Designing a minibinder against thymidine kinase

How can a small protein grip a surface where greasy side chains, charged groups and exposed backbone lie side by side? Covering nonpolar atoms generally pays, but a polar group stripped of its water needs a new partner. That is the problem at this site on a thymidine kinase from the Terrabacteria group, a patch built from strands, loops and helices.

The target sequence: MNIIYIGKINEGKTTALKKHYENNQVGDGFISVKKMINDRVHSYISIRLSTNDEKVILMHEQFFNKDFSVAGKIGPYIINLLTLQSIEKSIMKMISEHVEPIILDEIGVLELKGYGYDYIFRKIINSKSQFIISVREDLVDEVISKYQLKDVKVIHI

The starting binder, 67 residues long: MSKKVEIKLLDKEEFEKAAKELIAKVEAGEKLEPIILSYRDPDTGNIYQYSYDGKKVTYKKNDPDDN

Predicted structure:
């Protein structure tokens, strides 16, 4: 059974994914936690659930420096190439070792455009691995349609 | 002052066109702002980039699955 947690921006989707992992103690995956400076989002930190390893996945452009590897940009946030590749490599290993469910926070606008986690999420789907994702509630119909998701349980936060 | 690097996510056709234009302008000695052109092949997941840092253009291919 695949699960989609839906909610509004900043309404506890990441907490729901983390609680699911903690309560069931199976699978692995990545959640994203925002880092605030003076009531402004500075960056988003990716956390691997099984290890608690942290890496910056998004950084606000005003804090960007030339040594930061770039995979792209969404709004004012620059996507860290090395972090994205590290997440993808880890998920490919989860697939090959049959680690399920694969938990991934978040599928949204960037993935609908074919960027961000789009590539690795399509790999998860094509492998028939069980997944748990978070999706903004106003995007859930588009995400289900784009990825042709079937047999999913949608949980509203 | 905040740093400013233009970052463009492009499809294959846009990427090839933008890369040729960037290289030609740099070779011609035009004054250009720093820019990163990026394309992700949806089939392989490979990320291709041309980066101009104000002095030279660097090309990189980043394969998520390659060892």
């Amino acid at each position: 059974m695949n699960i989609i947690y839906i909610g509004k921006i900043n309404e506890g989707k990441t907490t729901a994914l983390k609680k699911h992992y903690e309560n069931n103690q199976v699978g692995d995956g990545f959640i994203s936690v925002k880092k605030m400076i003076n009531d402004r989002v500075h960056s988003y930190i990716s956390i691997r659930l099984s290890t608690n390893d942290e890496k910056v996945i998004l950084m606000h452009e005003q804090f960007f420096n030339k040594d930061f590897s770039v995979a792209g940009k969404i709004g004012p946030y620059i996507i860290n190439l090395l972090t994205l590749q590290s997440i993808e490599k880890s998920i490919m290993k989860m697939i090959s070792e049959h680690v399920e469910p694969i938990i991934l926070d978040e599928i949204g606008v960037l993935e609908l455009k074919g960027y961000g986690y789009d590539y690795i999420f399509r790999k998860i789907i094509n492998s028939k691995s069980q997944f748990i994702i978070s999706v903004r509630e106003d995007l859930v119909d588009e995400v289900i349609s784009k990825y042709q998701l079937k047999d999913v349980k949608v949980i509203h936060i | 002052m905040s740093k400013k690097v233009e970052i463009k996510l492009l499809d294959k056709e846009e990427f090839e066109k933008a890369a040729k234009e960037l290289i030609a302008k740099v070779e011609a000695g035009e004054k250009l702002e720093p820019i990163i052109l990026s394309y992700r092949d949806p089939d392989t997941g490979n990320i291709y980039q041309y980066s101009y840092d104000g002095k030279k253009v660097t090309y990189k291919k980043n394969d998520p699955d390659d060892n």

Every structure and every change in binding here is computed by a model rather than measured. Each variant introduces mutations into the template, meaning the best binder so far.

1. Q: What does P64N do in a loop of the binder? A: It is predicted to be harmless, with no gain, so the template stays. Pro64 only grazes the target's Gln85, Glu88 and Tyr119, and asparagine does the same. Its amide could form hydrogen bonds, but apparently finds no steady partner.

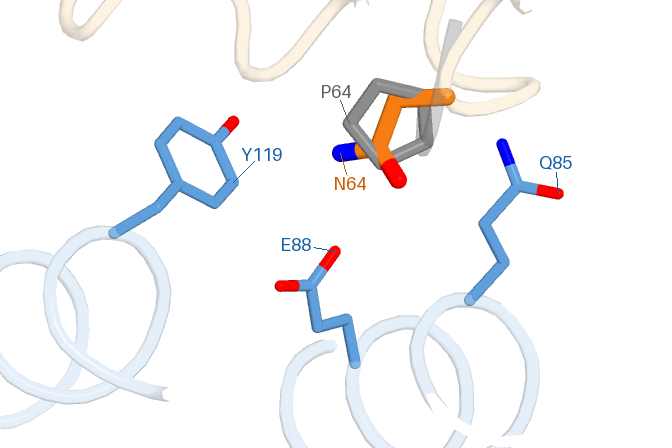
P64N, with the old side chain in gray, the new one in orange, and target residues Gln85, Glu88 and Tyr119 in blue. Each close-up shows one of several predicted models, with close polar atoms joined by dashes; the text counts only contacts that most of the models share.

2. Q: What about two tyrosines, P42Y+Q49Y? A: The modelled interface deteriorates, and both are dropped. In the template, the loop backbone at Pro42 hydrogen-bonds to target Arg122, while Gln49 on the third strand bonds to the backbone of target Val70. The variant cannot be placed reliably on the target. The bulky rings may be hard to accommodate, but neither can be blamed alone.

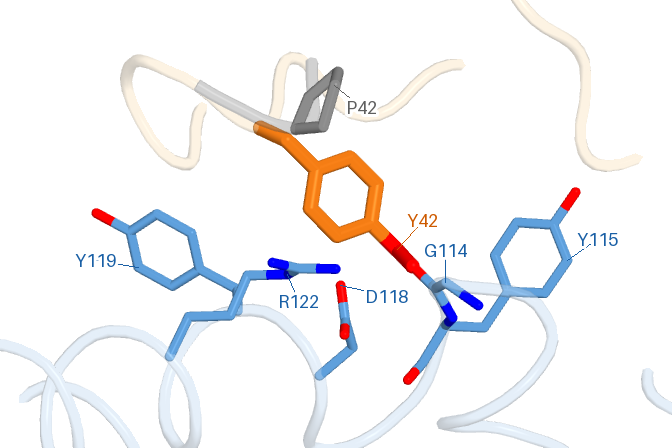
P42Y beside target residues Tyr115, Asp118, Tyr119 and Arg122.

3. Q: How does L10R fare on the first strand? A: It is computed to be unfavorable and is not kept. Binder Leu10 hydrogen-bonds to target Tyr115 through its backbone, which arginine could in principle do too. No dependable bound structure emerges for the variant, so the contacts leave the loss unexplained.

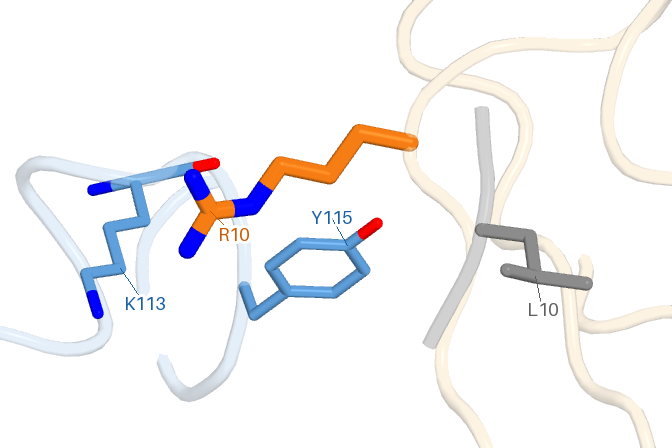
L10R, overlaid on the template's pose, near target Lys113 and Tyr115.

4. Q: What follows from K3S+I7D? A: The pair is predicted to destabilize the complex and is discarded. Binder Lys3, in a loop, merely brushes target Glu61, whereas Ile7 on the first strand rests against the target's Val70, Gly72, Lys73 and Ile78. The variant's placement is uncertain. A carboxylate in that largely nonpolar patch is a plausible cause, though the two mutations are not separated.

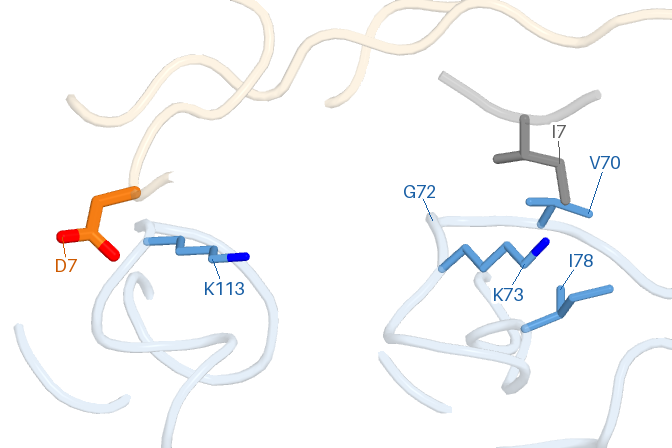
I7D, overlaid on the template's pose, among target Val70, Gly72, Lys73 and Ile78.

5. Q: And L9V+D63R? A: The modelled interface is about as good as before, and the template stands. On the binder's first strand, Val9 covers target Gly72 and Tyr115 just as leucine does. In the loop, Arg63 makes a backbone hydrogen bond to target Gln85, which Asp63 hardly reaches. Either both effects are small or they cancel.

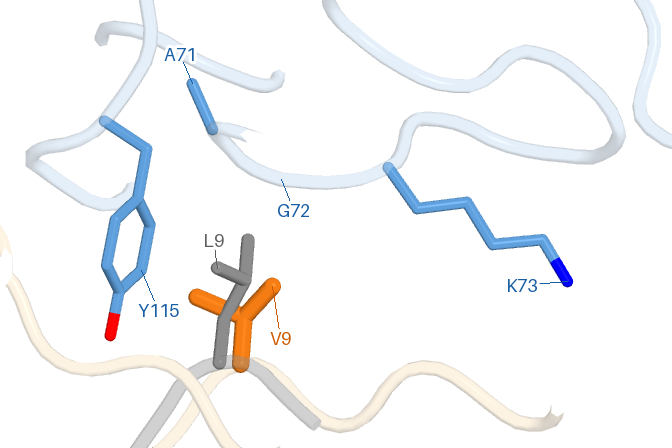
L9V with target residues Ala71, Gly72, Lys73 and Tyr115.

6. Q: What is the effect of S38L+D63P? A: The modelled interface improves, and this variant becomes the template. On the second strand, Leu38 settles against target Ala71, which serine only skims. Binder Pro63, like the aspartate it replaces, has little contact with target Gln85. Meanwhile binder Ile7 leaves target Gly72, and binder Gln49 loses its bond to target Val70. Added nonpolar contact or a stiffer loop may outweigh these losses, but the credit cannot be divided.

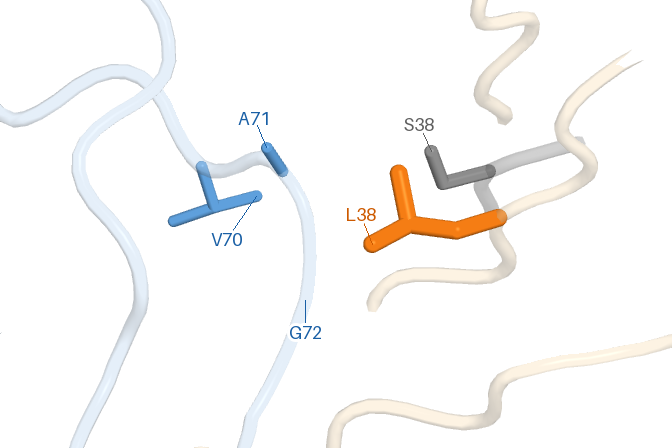
S38L next to target Val70, Ala71 and Gly72.

7. Q: What happens with Q49T on the third strand? A: It is predicted to stabilize the complex greatly and is carried forward. Binder Gln49 now only grazes target Val70, and threonine has no lasting target contact at all. The gains appear elsewhere: binder Val5 meets target Ile78, and binder Leu38 meets target Tyr115. The benefit may be indirect, with a shorter, strand-favoring side chain letting its neighbors fit more closely.

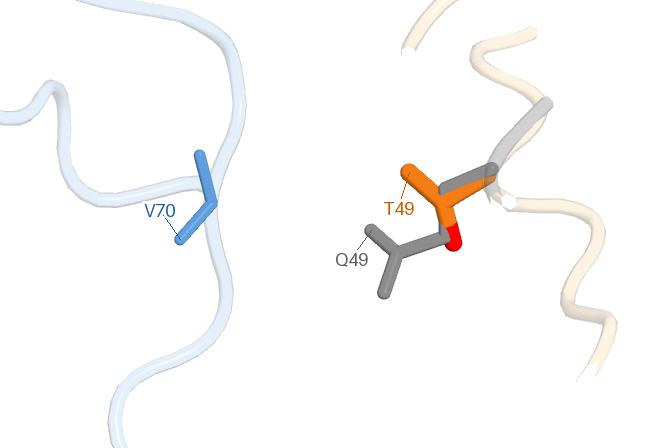
Q49T shown with target Val70.

8. Q: How does the new template take P64M? A: The mutation is computed to be strongly unfavorable and is not adopted. Binder Pro64 has no steady hold on the target here, and the methionine variant has no reliable bound arrangement. Lost contacts at this loop position therefore cannot account for the result.

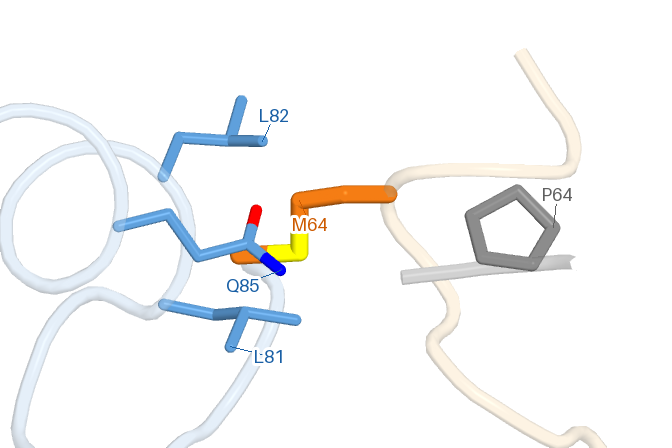
P64M, overlaid on the template's pose, near target Leu81, Leu82 and Gln85.

9. Q: What if it comes with a second mutation, as R40K+P64M? A: The modelled interface deteriorates sharply, leaving the template unchanged. Arg40, on the binder's second strand, forms a salt bridge with target Glu88, lies against target Tyr115 and Tyr119, and bonds to the backbone of target Gly116. The variant's contacts cannot be trusted. Since P64M alone is already very unfavorable, this says little about lysine.

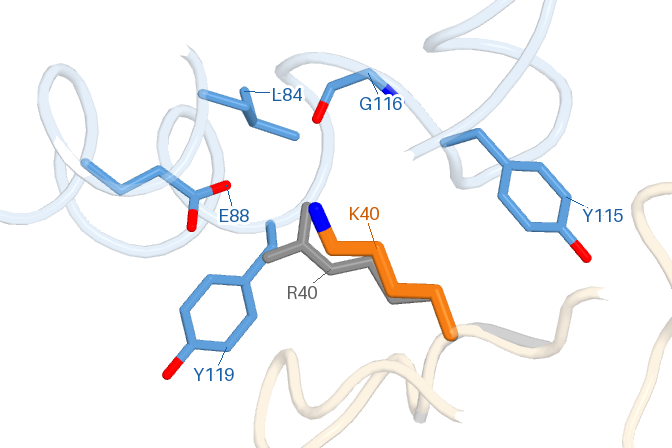
R40K, overlaid on the template's pose, with target Glu88, Tyr115, Gly116 and Tyr119.

10. Q: What comes of L38S+S51E+P64M? A: The combination is predicted to be helpful and becomes the template. The binder shifts on the target, and Met64 lies across the target's Gln85, Glu88, Lys89 and Tyr119, where proline has no steady contact. The restored Ser38 trades leucine's packing for a hydrogen bond to the backbone of target Ala71. Glu51, replacing an unengaged serine on the third strand, just reaches target Lys66 and Ser69. Binder Ile7 gains the target's Phe64, Ala71 and Gly72, while binder Lys4 and Val5 lose contacts. Methionine's value thus seems to depend on context: one or both companion mutations may permit a pose with room for it.

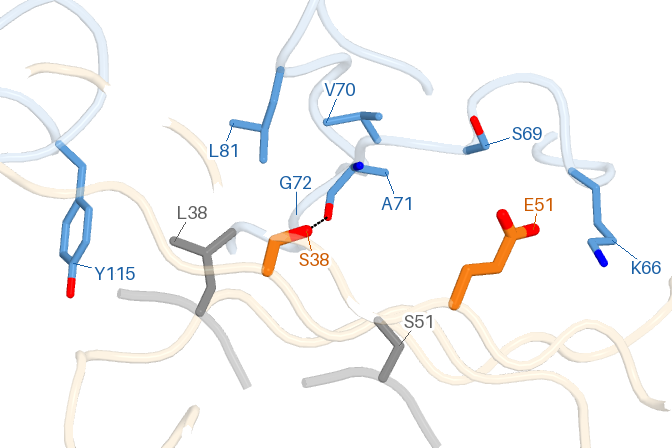
L38S+S51E with target residues including Lys66, Ser69, Val70, Ala71 and Tyr115.

11. Q: What does I7E do on the first strand? A: It is predicted to be very harmful and is rejected. Binder Ile7 nestles among the target's Phe64, Ala71, Gly72, Lys73 and Ile78, and glutamate holds none of them. Hydrogen bonds from binder Ser38 and Lys60 also vanish, as does the contact of Met64 with target Tyr119, and new packing by binder Arg40 and Thr49 does not compensate. As the variant containing I7D suggests, this patch probably cannot repay the cost of dehydrating a carboxylate.

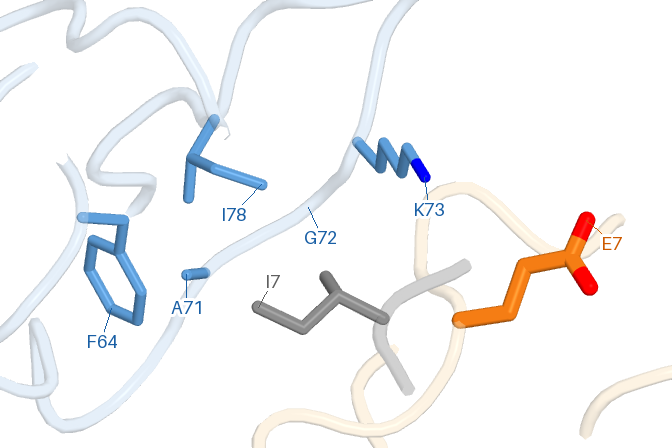
I7E among target Phe64, Ala71, Gly72, Lys73 and Ile78.

12. Q: How does R40K behave on its own? A: It is computed to be favorable and joins the template. Binder Lys40 keeps arginine's salt bridge with target Glu88 and adds packing against target Leu84. Its slim, flexible chain may serve the charged and nonpolar neighbors together better than a broad guanidinium group does.

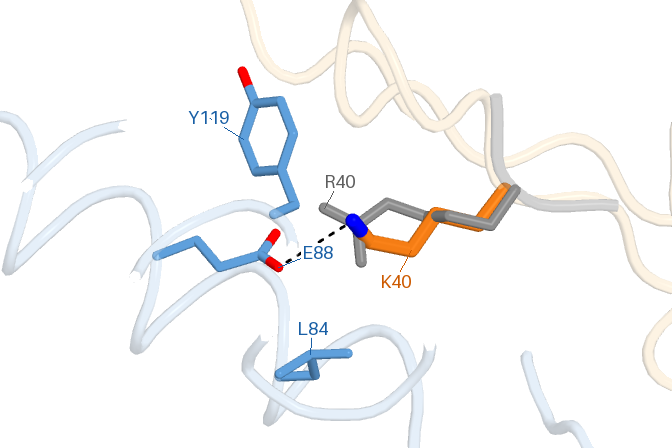
R40K beside target Leu84, Glu88 and Tyr119.

13. Q: What about I7V, which removes one carbon? A: It is predicted to be harmless but no better, so isoleucine stays. Binder Val7 touches the same target residues as Ile7, and binder Ile36 picks up target Ala71. Set beside the acidic replacements, this suggests that nonpolar character matters more here than exact size.

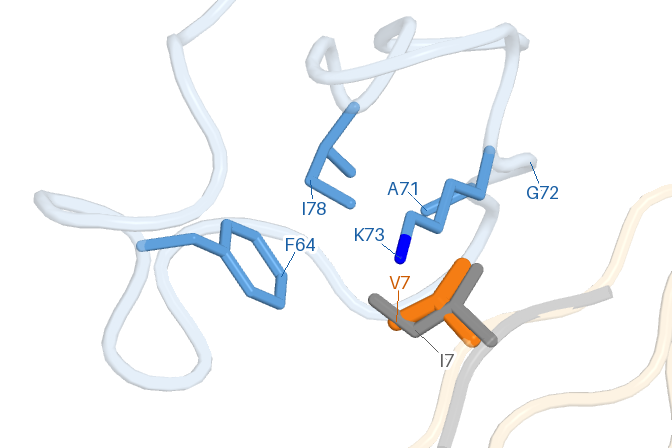
I7V with target Phe64, Ala71, Gly72, Lys73 and Ile78.

14. Q: What results from N62D on the fourth strand? A: The modelled interface is essentially unchanged, and the template keeps asparagine. Both residues lean on target Leu82 and hydrogen-bond through their backbone to target Gln85. Similar shape and a main-chain bond probably explain why the added charge matters so little.

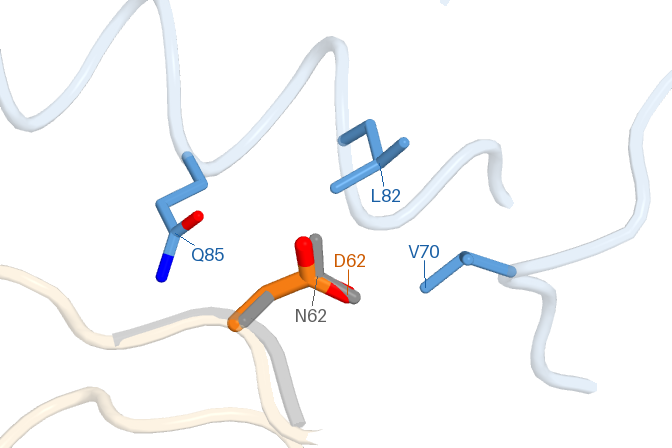
N62D near target Val70, Leu82 and Gln85.

15. Q: How is I47Q received on the third strand? A: It is predicted to destabilize the complex severely and is set aside. Binder Ile47 sits against target Leu81 and Gln85. Glutamine keeps the Leu81 contact, touches target Ala71 and bonds to its backbone, but the binder moves. Despite new contacts elsewhere, binder Ile7 loses target Phe64 and Ala71, and binder Leu9 loses target Ile74. The extra hydrogen bond seems a poor trade for that packing.

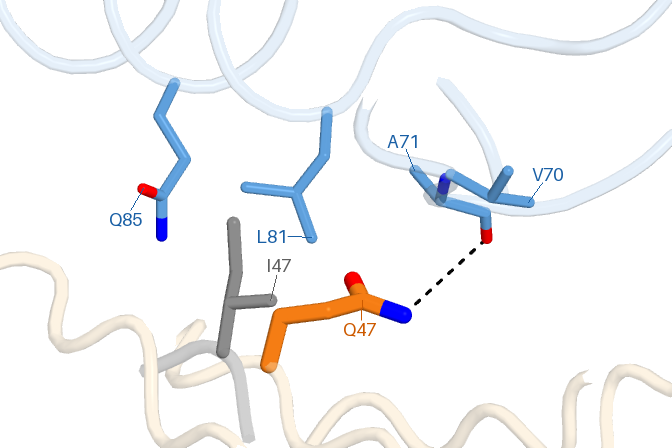
I47Q with target Val70, Ala71, Leu81 and Gln85.

16. Q: And I47E at the same position? A: It is computed to be highly unfavorable, so Ile47 remains. No credible bound structure shows what replaces isoleucine's contacts with target Leu81 and Gln85. Because neutral glutamine also fares badly, the likely common cause is the loss of a branched nonpolar side chain, with charge perhaps a further burden.

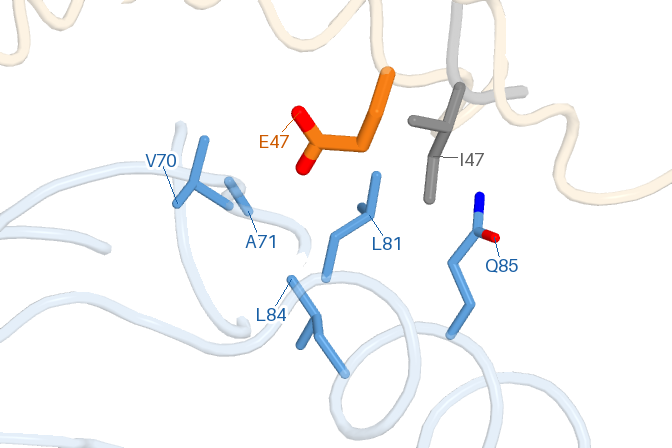
I47E amid target Val70, Ala71, Leu81, Leu84 and Gln85.

17. Q: Where does T44S+N62V+M64N lead? A: The modelled interface deteriorates greatly, and none of the three is kept. In the template, the backbone of loop residue Thr44 bonds to target Tyr119, Asn62 engages target Leu82 and Gln85, and Met64 spreads over the target's helical surface. The variant has no well-defined placement. Exchanging methionine for a short amide may sacrifice packing, but the other two mutations could contribute.

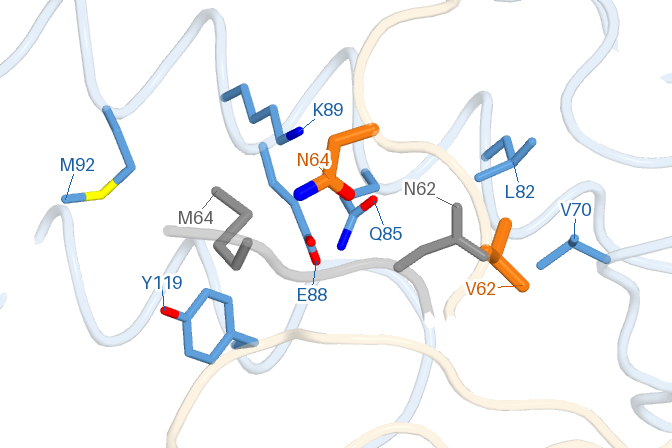
N62V+M64N, overlaid on the template's pose, with target Leu82, Gln85, Glu88, Lys89 and Tyr119.

18. Q: What does K31E+G45P+T49V bring? A: It is predicted to be very harmful, and the template is retained. Binder loop position 31 has no steady target contact either way. On the third strand, Pro45 keeps glycine's backbone bond to target Gln85 and adds contact with target Tyr119, while Val49 rests on target Val70, which threonine only brushes. Binder Asp43 also gains a salt bridge with target Arg122. However, the backbone bonds from binder Thr44 to target Tyr119 and from binder Pro63 to target Lys89 disappear, and Met64 leaves that tyrosine. Proline may disturb the nearby loops, though no single mutation is isolated.

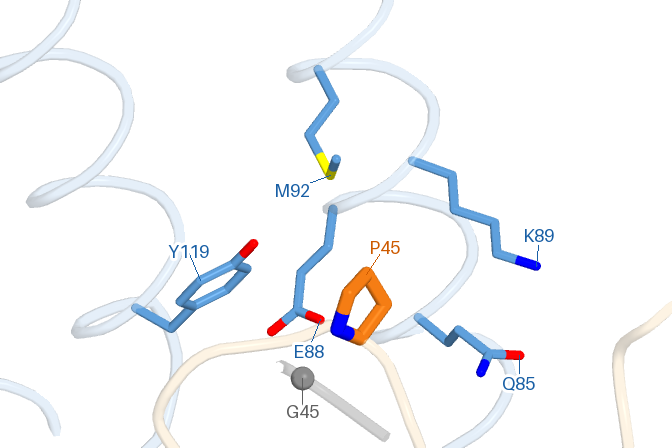
G45P near target Gln85, Glu88, Lys89, Met92 and Tyr119.

The best design is the one from variant 12, which differs from the start by R40K+Q49T+S51E+D63P+P64M, position 38 having returned to serine. Its interface is modelled with confidence and computed to be far more favorable than the starting one.

Its sequence: MSKKVEIKLLDKEEFEKAAKELIAKVEAGEKLEPIILSYKDPDTGNIYTYEYDGKKVTYKKNPMDDN

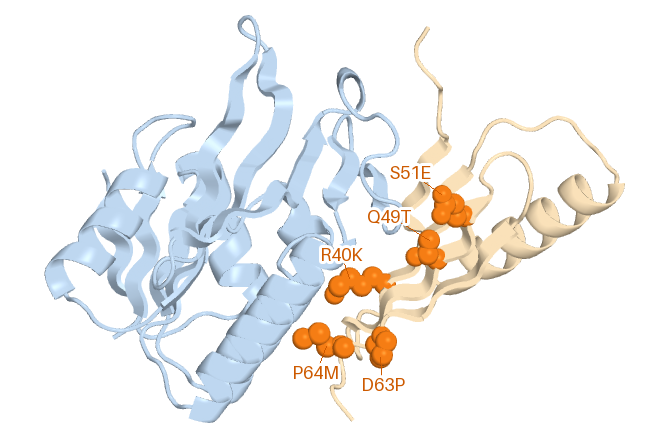
The whole final complex, with the target in pale blue, the binder in pale orange, and side chains that differ from the start as orange spheres.

What, then, does this target want? The predictions favor branched nonpolar side chains at binder positions 7 and 9, covering the target's Phe64, Ala71 to Ile74, Ile78 and Tyr115, and isoleucine at 47 against target Leu81. At binder position 40 they prefer lysine, which pairs with target Glu88 while touching Leu84. Compact threonine is preferred to glutamine at 49, despite making little contact itself.

In the final pose, binder Ser38 bonds to the backbone of target Ala71 and Met64 covers the target's helices, although methionine is favorable only in combination with other mutations. The binder's backbone at 42, 44, 45, 62 and 63 supplies hydrogen bonds to the target's Arg122, Tyr119, Gln85 and Lys89. The predictions argue against an acid at binder position 7, glutamine or glutamate at 47, arginine at 10, and new contacts that come at the expense of the existing packing and backbone bonds.